Researcher: An aspartate sits on a helix of the target, a Bacteroides lipoprotein, facing a pair of arginines on a 65-residue minibinder.

The target is: MKIKIFLIMLLSQFCSCDGIYNKHILGNFYLTACDTIHELCLSYYDSVSKCYPIIVDCGVYDVRYNKEYIIVKRHPFLKPDSRLEYNEDVTEFYIVKVVHTTYFGDENCLGPFTEEEFVTKEKELNVGKLLEFPF

The starting binder is: EDVKEVLKAMSPSQLRQLKRMAKNAGLDYEEVLSGKNLADLKKNPKGRQVYRQLKFYYGRYKRRQ

In silico complex, binder last:
Amino acid sequence: MKIKIFLIMLLSQFCSCDGIYNKHILGNFYLTACDTIHELCLSYYDSVSKCYPIIVDCGVYDVRYNKEYIIVKRHPFLKPDSRLEYNEDVTEFYIVKVVHTTYFGDENCLGPFTEEEFVTKEKELNVGKLLEFPF
Amino acid sequence: EDVKEVLKAMSPSQLRQLKRMAKNAGLDYEEVLSGKNLADLKKNPKGRQVYRQLKFYYGRYKRRQ
């Protein structure tokens, strides 16, 4: 019992709140999660602070991309204050413009869109062919 | 700007990364939460990144209005 409790406490120290998932998409864009793989978020790496500030909130379940755009689908939270309950009946679409600046500006994050709004905006922007990002 | 309203609209995950950025900049996170001296944030490169990230979240917050 004492040894198992000690080992669990050691693992907790290594499992800091910094994340359990961190995969590079392109440029400074990353798919990250802090506590569980069900809390995937789109982040924009900040090389100055060495941090991964989040630009599309958690609940991400589909990421597609090319050199100019990252398309993200997420489920919103079932309640605004809940981080454990997603509304799996609803999808929010985001069109994220790929930039390589030292910070990510709000003007480059389009959405959330409904599917109908997304289809219209995708045509307007001539987004083109996308690659699927494997989780 | 109303930093408190922006911070209330942010998710725990977004706040965690902002707190990490502030800590890495040597900033008192409670002072950042107050929103009283945003000009002091811009005095160093890491503080400027905290300021820029707050502007991002402010932009998201305004779109929700």

How do they meet?

Modeller: That is target Asp106, salt-bridged to binder Arg60 and Arg63. The binder's second and fifth helices lie mostly against target loops. Every complex here is a model, and every outcome a prediction rather than a measurement. Each candidate is compared with the template, the best design so far.

Researcher: Does S11N/N24Y enhance affinity, harm it or do neither?

Modeller: It is predicted to harm it. Binder Asn11 keeps serine's hydrogen bond to target Asp57. Tyr24 rests against target Val48 and Ser49 but gives up asparagine's bond to the Ser49 backbone, the likelier cost.

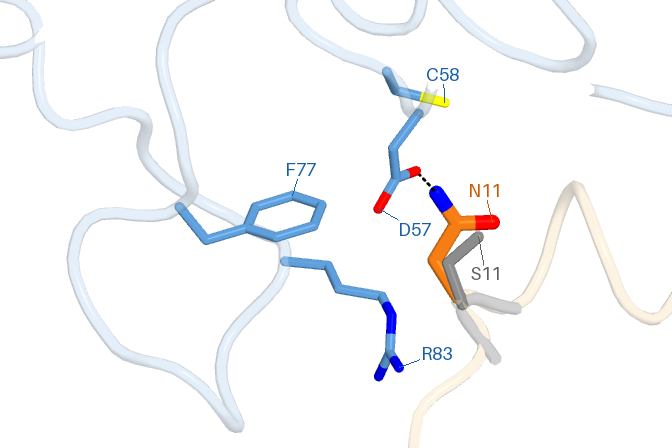
S11N near target Asp57, with the old side chain gray, the new one orange and target residues blue. Dashes in these pictures mark polar contacts in a single prediction; the text goes by what most predictions agree on, which may be fewer bonds.

Researcher: Relative to the template, is Q14L/F56K a tighter or looser binder?

Modeller: Far looser in the prediction, with no reliable placement. Binder Gln14 lay against target Ile54, and Phe56 against Ile55, Phe104, Gly105 and Asp106. Lysine plausibly suits that largely nonpolar patch poorly, though either swap could be responsible.

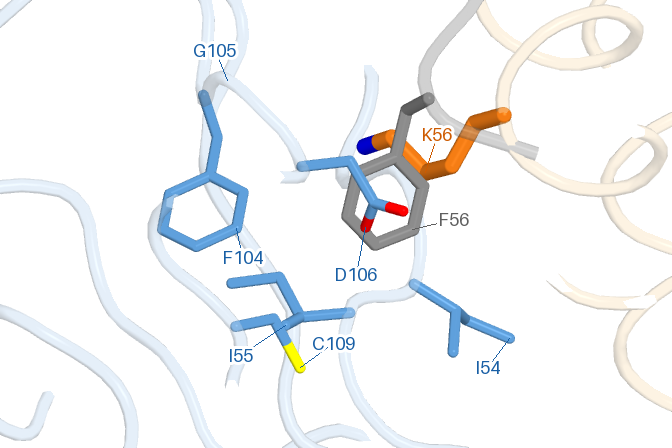
F56K beside target Ile55 and Phe104.

Researcher: Tighter or looser after R20M/K46W?

Modeller: Neither, as modelled. Binder Met20 trades arginine's salt bridge with target Asp18 for contact with Cys17 and Cys51, while Trp46 meets target Val48 as lysine did. The bridge seems dispensable.

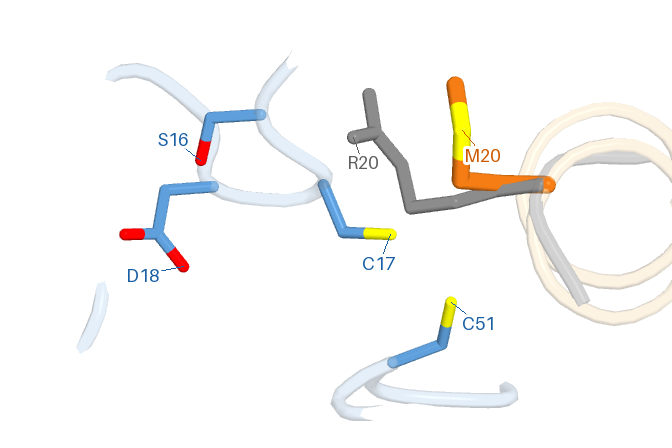
R20M near target Cys17, Asp18 and Cys51.

Researcher: How would you classify R16K/Q49H?

Modeller: Predicted neutral. Binder Lys16 preserves the positive charge and the salt bridge with target Asp35. His49 still bonds to target Asp46 and touches Val48, losing glutamine's bond to the Thr102 backbone.

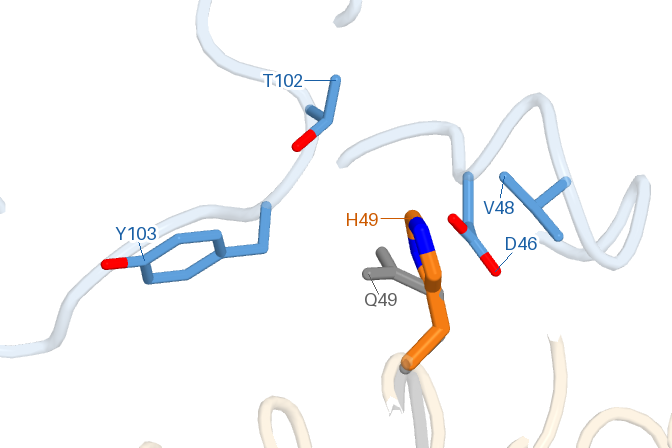
Q49H among target Asp46, Val48 and Thr102.

Researcher: How does S11Y/R16N/R52I compare with the template?

Modeller: Its computed binding is much looser, and the docking is uncertain. Binder Ser11 bonded to target Asp57, Arg16 paired with Asp35, and Arg52 leaned on Tyr103. Tyrosine may crowd the small serine's place, but these swaps can't be separated.

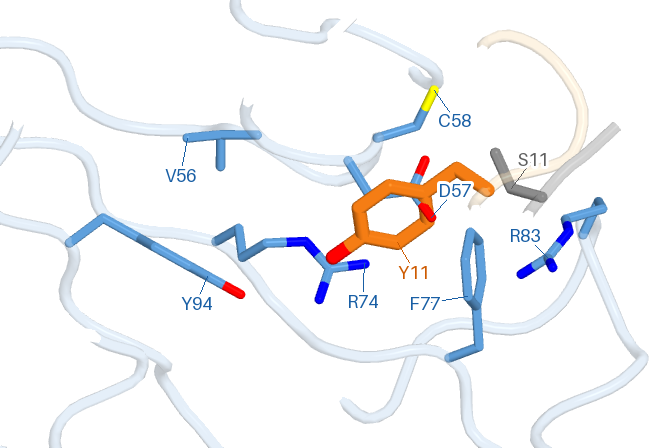
S11Y, overlaid on the earlier pose, near target Asp57 and Phe77.

Researcher: Tighter or looser with R16M/K46W/F56T?

Modeller: Far looser by prediction, with no dependable pose. K46W was tolerated earlier, so suspicion falls on the others: binder Met16 cannot form a salt bridge with target Asp35, and Thr56 offers target Ile55 and Phe104 much less surface than a ring.

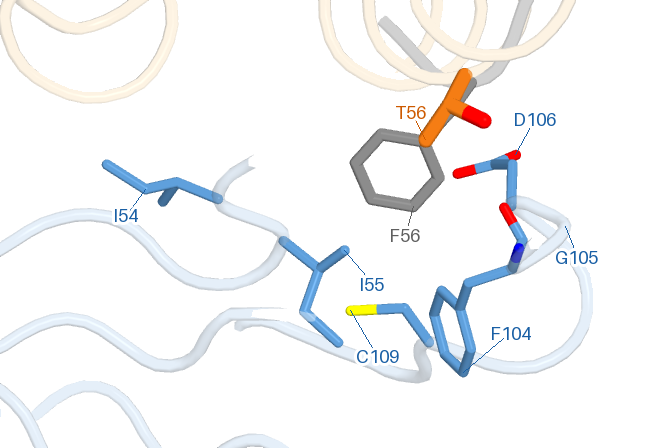
F56T, overlaid on the earlier pose, beside target Ile55 and Phe104.

Researcher: Is Q14L/M21W/R52T enhancing, neutral or detrimental?

Modeller: Strongly detrimental in the model, and the binder shifts. Its Met21 nestled against target Ser49, Cys51 and Pro53, whereas tryptophan only grazes Asp18 and Tyr52, perhaps being too bulky. Binder Leu14 still meets target Ile54, Thr52 moves from Tyr103 to Pro53, and Gln17 loses its bond to the Tyr52 backbone.

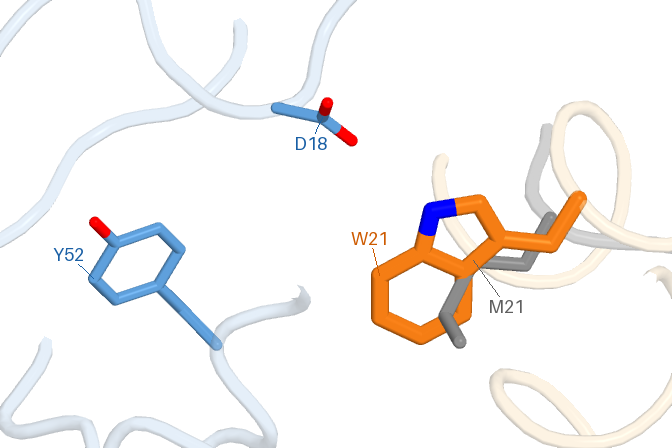
M21W near target Asp18 and Tyr52, with the old binder overlaid on the new pose.

Researcher: Does R20K/R52Q bind more or less tightly than the template?

Modeller: Predicted affinity is about equal. Binder Lys20 touches target Cys51 without bridging to Asp18, and Gln52 keeps the contact with target Tyr103. Neither arginine appears essential.

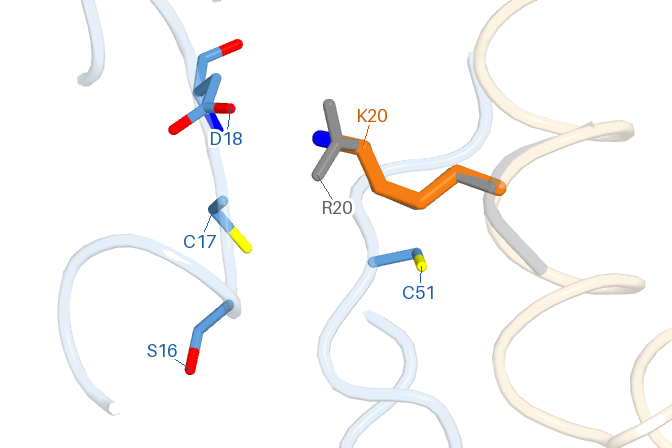
R20K near target Asp18 and Cys51.

Researcher: Tighter or looser after S13A/Q49H/R52H?

Modeller: Tighter, as computed, so this becomes the template. Binder His49 loses glutamine's hydrogen bonds but stays against target Asp46 and Val48, and joins His52 at Tyr103. Rings may suit that aromatic neighbour. Ala13, like serine, only skims the target and may steady its own helix. Q49H was in a neutral candidate earlier, so no single swap earns the credit.

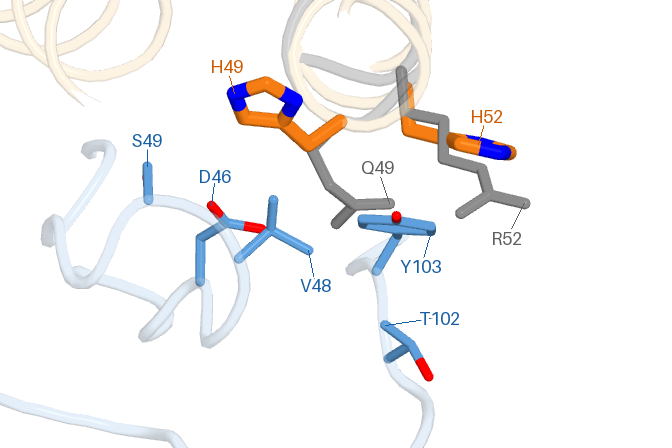
Q49H and R52H around target Asp46, Val48 and Tyr103.

Researcher: Which way does G59S/R60N move affinity?

Modeller: Down, in the prediction. Binder Ser59 and Asn60 both meet target Asp106, but arginine's salt bridge goes, along with its bonds to the Cys109 and Gly111 backbones. Binder Arg63 takes over those bonds, apparently without fully compensating.

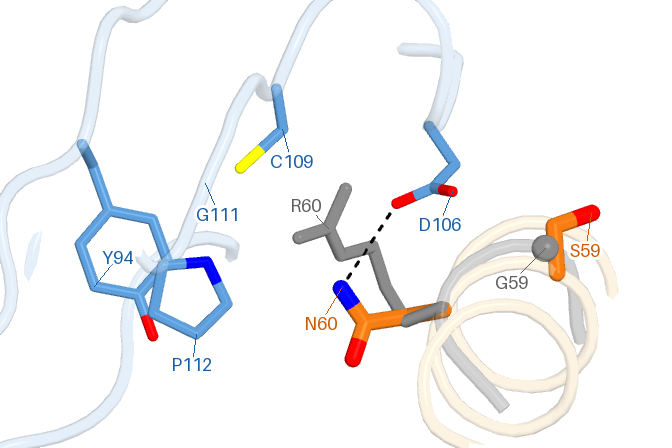
G59S and R60N near target Asp106, Cys109 and Gly111.

Researcher: Against the template, where does R48M/H49E stand?

Modeller: It is expected to bind far more loosely. Binder Met48 sits closer against target Tyr103 than arginine did, but Glu49 puts a negative charge beside target Asp46. Repulsion is the likely explanation.

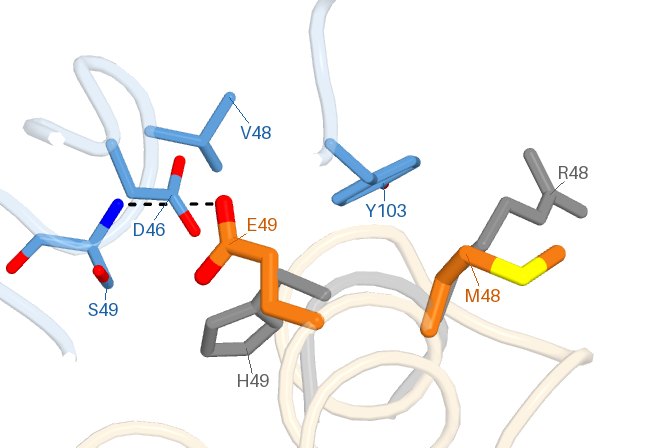
R48M and H49E near target Asp46 and Tyr103.

Researcher: Tighter or looser with A13G/F56M?

Modeller: Much looser, as modelled. Binder Met56 keeps most of phenylalanine's neighbours but loses target Cys109, as does Arg60. A flexible chain may fill the patch less well than a flat ring, and Gly13, hardly touching the target, may destabilize its helix.

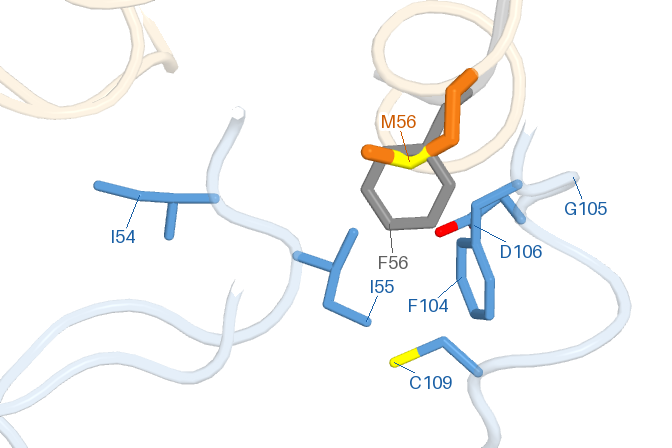
F56M beside target Ile55, Phe104 and Cys109.

Researcher: What is the effect of A13F/Q17Y/N24G?

Modeller: A large predicted loss. Binder Phe13 reaches target Glu39, Cys58 and Phe77, and Tyr17 adds Cys34. Yet Tyr17 forfeits the bond to the target's Tyr52 backbone, and Gly24 the bond to its Ser49 backbone. Extra surface seemingly cannot replace them.

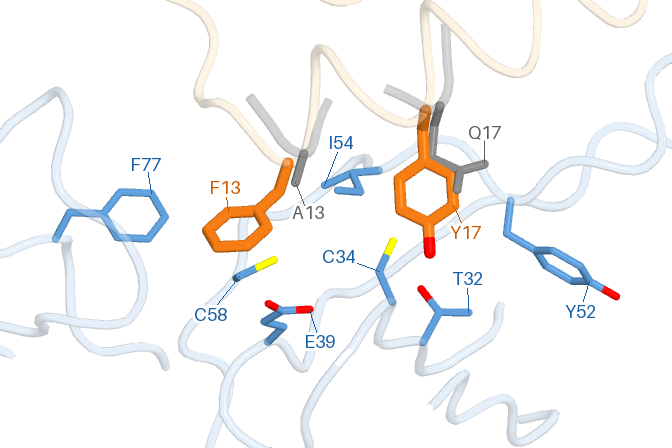
A13F and Q17Y near target Cys34, Tyr52 and Phe77.

Researcher: Is Q53M/F56H tighter or looser than the template?

Modeller: Far looser by prediction, with no trustworthy arrangement. Binder Gln53 rested on target Pro53. His56 keeps a ring, but a smaller, more polar one that may suit target Ile55 and Phe104 poorly. Met53 could share the blame.

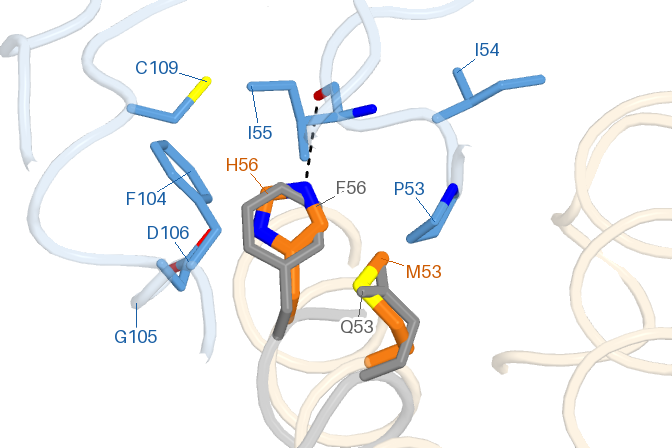
Q53M and F56H near target Pro53, Ile55 and Phe104.

Researcher: Tighter or looser after Q17I/H49R/R63S?

Modeller: Looser, as computed. Binder Arg49 gains a salt bridge with target Asp46, but Ser63 gives up the one with Asp106, and Ile17's side chain cannot bond to the target's Tyr52 backbone. Those losses may outweigh the gain.

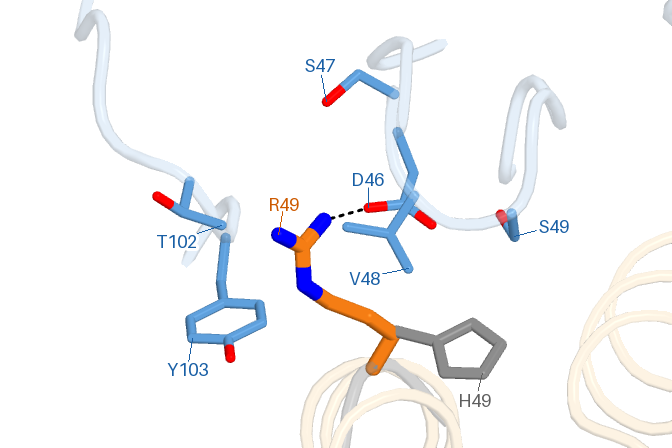
H49R near target Asp46, Thr102 and Tyr103.

Researcher: Is L18H/A25L enhancing, neutral or detrimental?

Modeller: Enhancing in the prediction, and it becomes the template. Binder Leu25 reaches target Val48 and Ser49, where alanine made no steady contact, plausibly adding hydrophobic burial. Binder His49 also bonds to target Asp46, although Arg16 loses its bridge to Asp35. Position 18 has no stable target contact before or after, so contacts don't reveal its part.

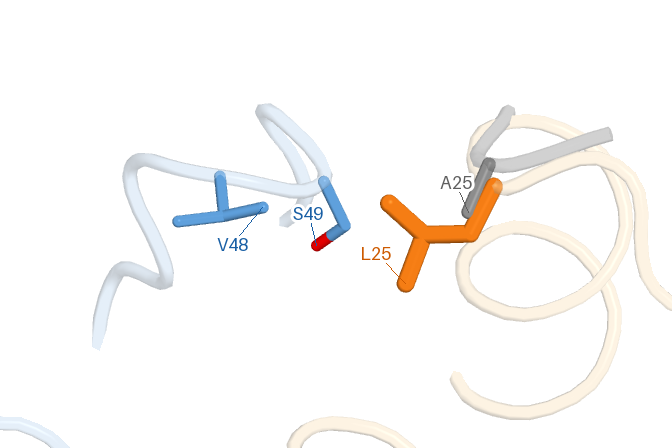
A25L beside target Val48 and Ser49.

Researcher: How does A13L/Q17L fare against the template?

Modeller: Its predicted binding is far looser. Both leucines touch target Cys34 and Ile54, and binder Arg16 regains its bridge to target Asp35. But the bond from position 17 to the target's Tyr52 backbone goes again, and bulk at 13 may also hurt.

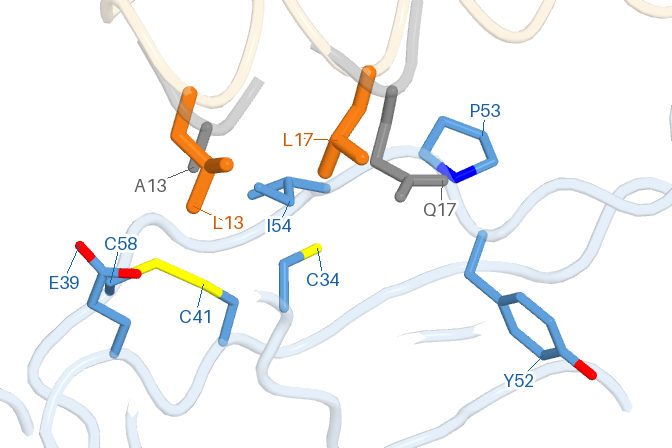
A13L and Q17L near target Cys34, Tyr52 and Ile54.

Researcher: Tighter or looser after Q14H/R20Q/R48K?

Modeller: Much looser in the model, with a shifted pose. Binder His14 still meets target Ile54, and Lys48 still meets Tyr103. Gln20 loses the bridge to target Asp18, but that loss was tolerated before, so the contacts don't explain the drop well.

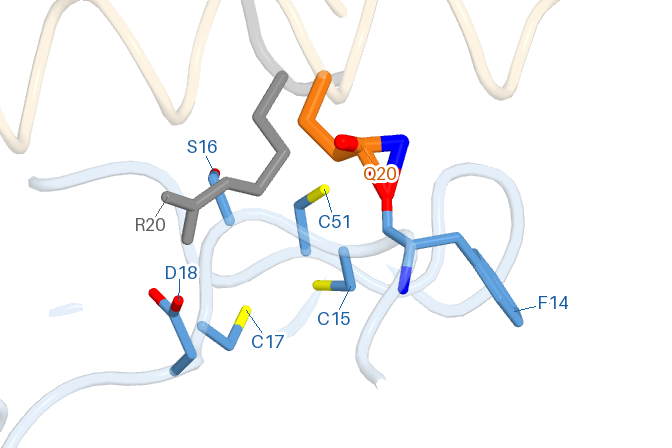
R20Q near target Asp18 and Cys51.

Researcher: Which design comes out best overall?

Modeller: The one carrying S13A/L18H/A25L/Q49H/R52H, with a confidently modelled interface and tighter predicted binding than the start.

Its sequence is: EDVKEVLKAMSPAQLRQHKRMAKNLGLDYEEVLSGKNLADLKKNPKGRHVYHQLKFYYGRYKRRQ

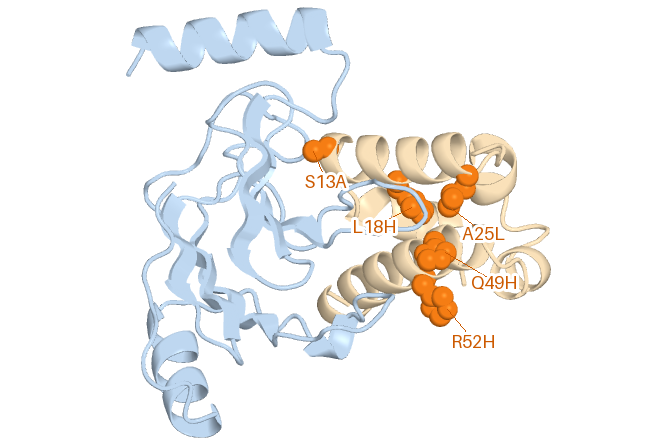
The final complex, with the target pale blue, the binder pale orange and side chains changed from the start as orange spheres.

Researcher: What does this target want from a binder?

Modeller: Swaps came in groups, so each preference is an inference. On the binder's fifth helix, the predictions favor Phe56 against target Ile55 and Phe104, Arg60 and Arg63 at Asp106, and histidines at 49 and 52 beside Tyr103. On the second helix, they favor Gln17 and Asn24 bonding to the target backbone, flexible Met21 by Pro53, Leu25 against Val48, and alanine at 13. Gln14 is worth keeping, since every candidate replacing it fared much worse, while binder positions 20 and 46 look more forgiving.

The predictions argue against negative charge beside target Asp46, replacing binder Phe56, bulk at binder 13 or 21, and trading hydrogen bonds to the target backbone for extra hydrophobic surface.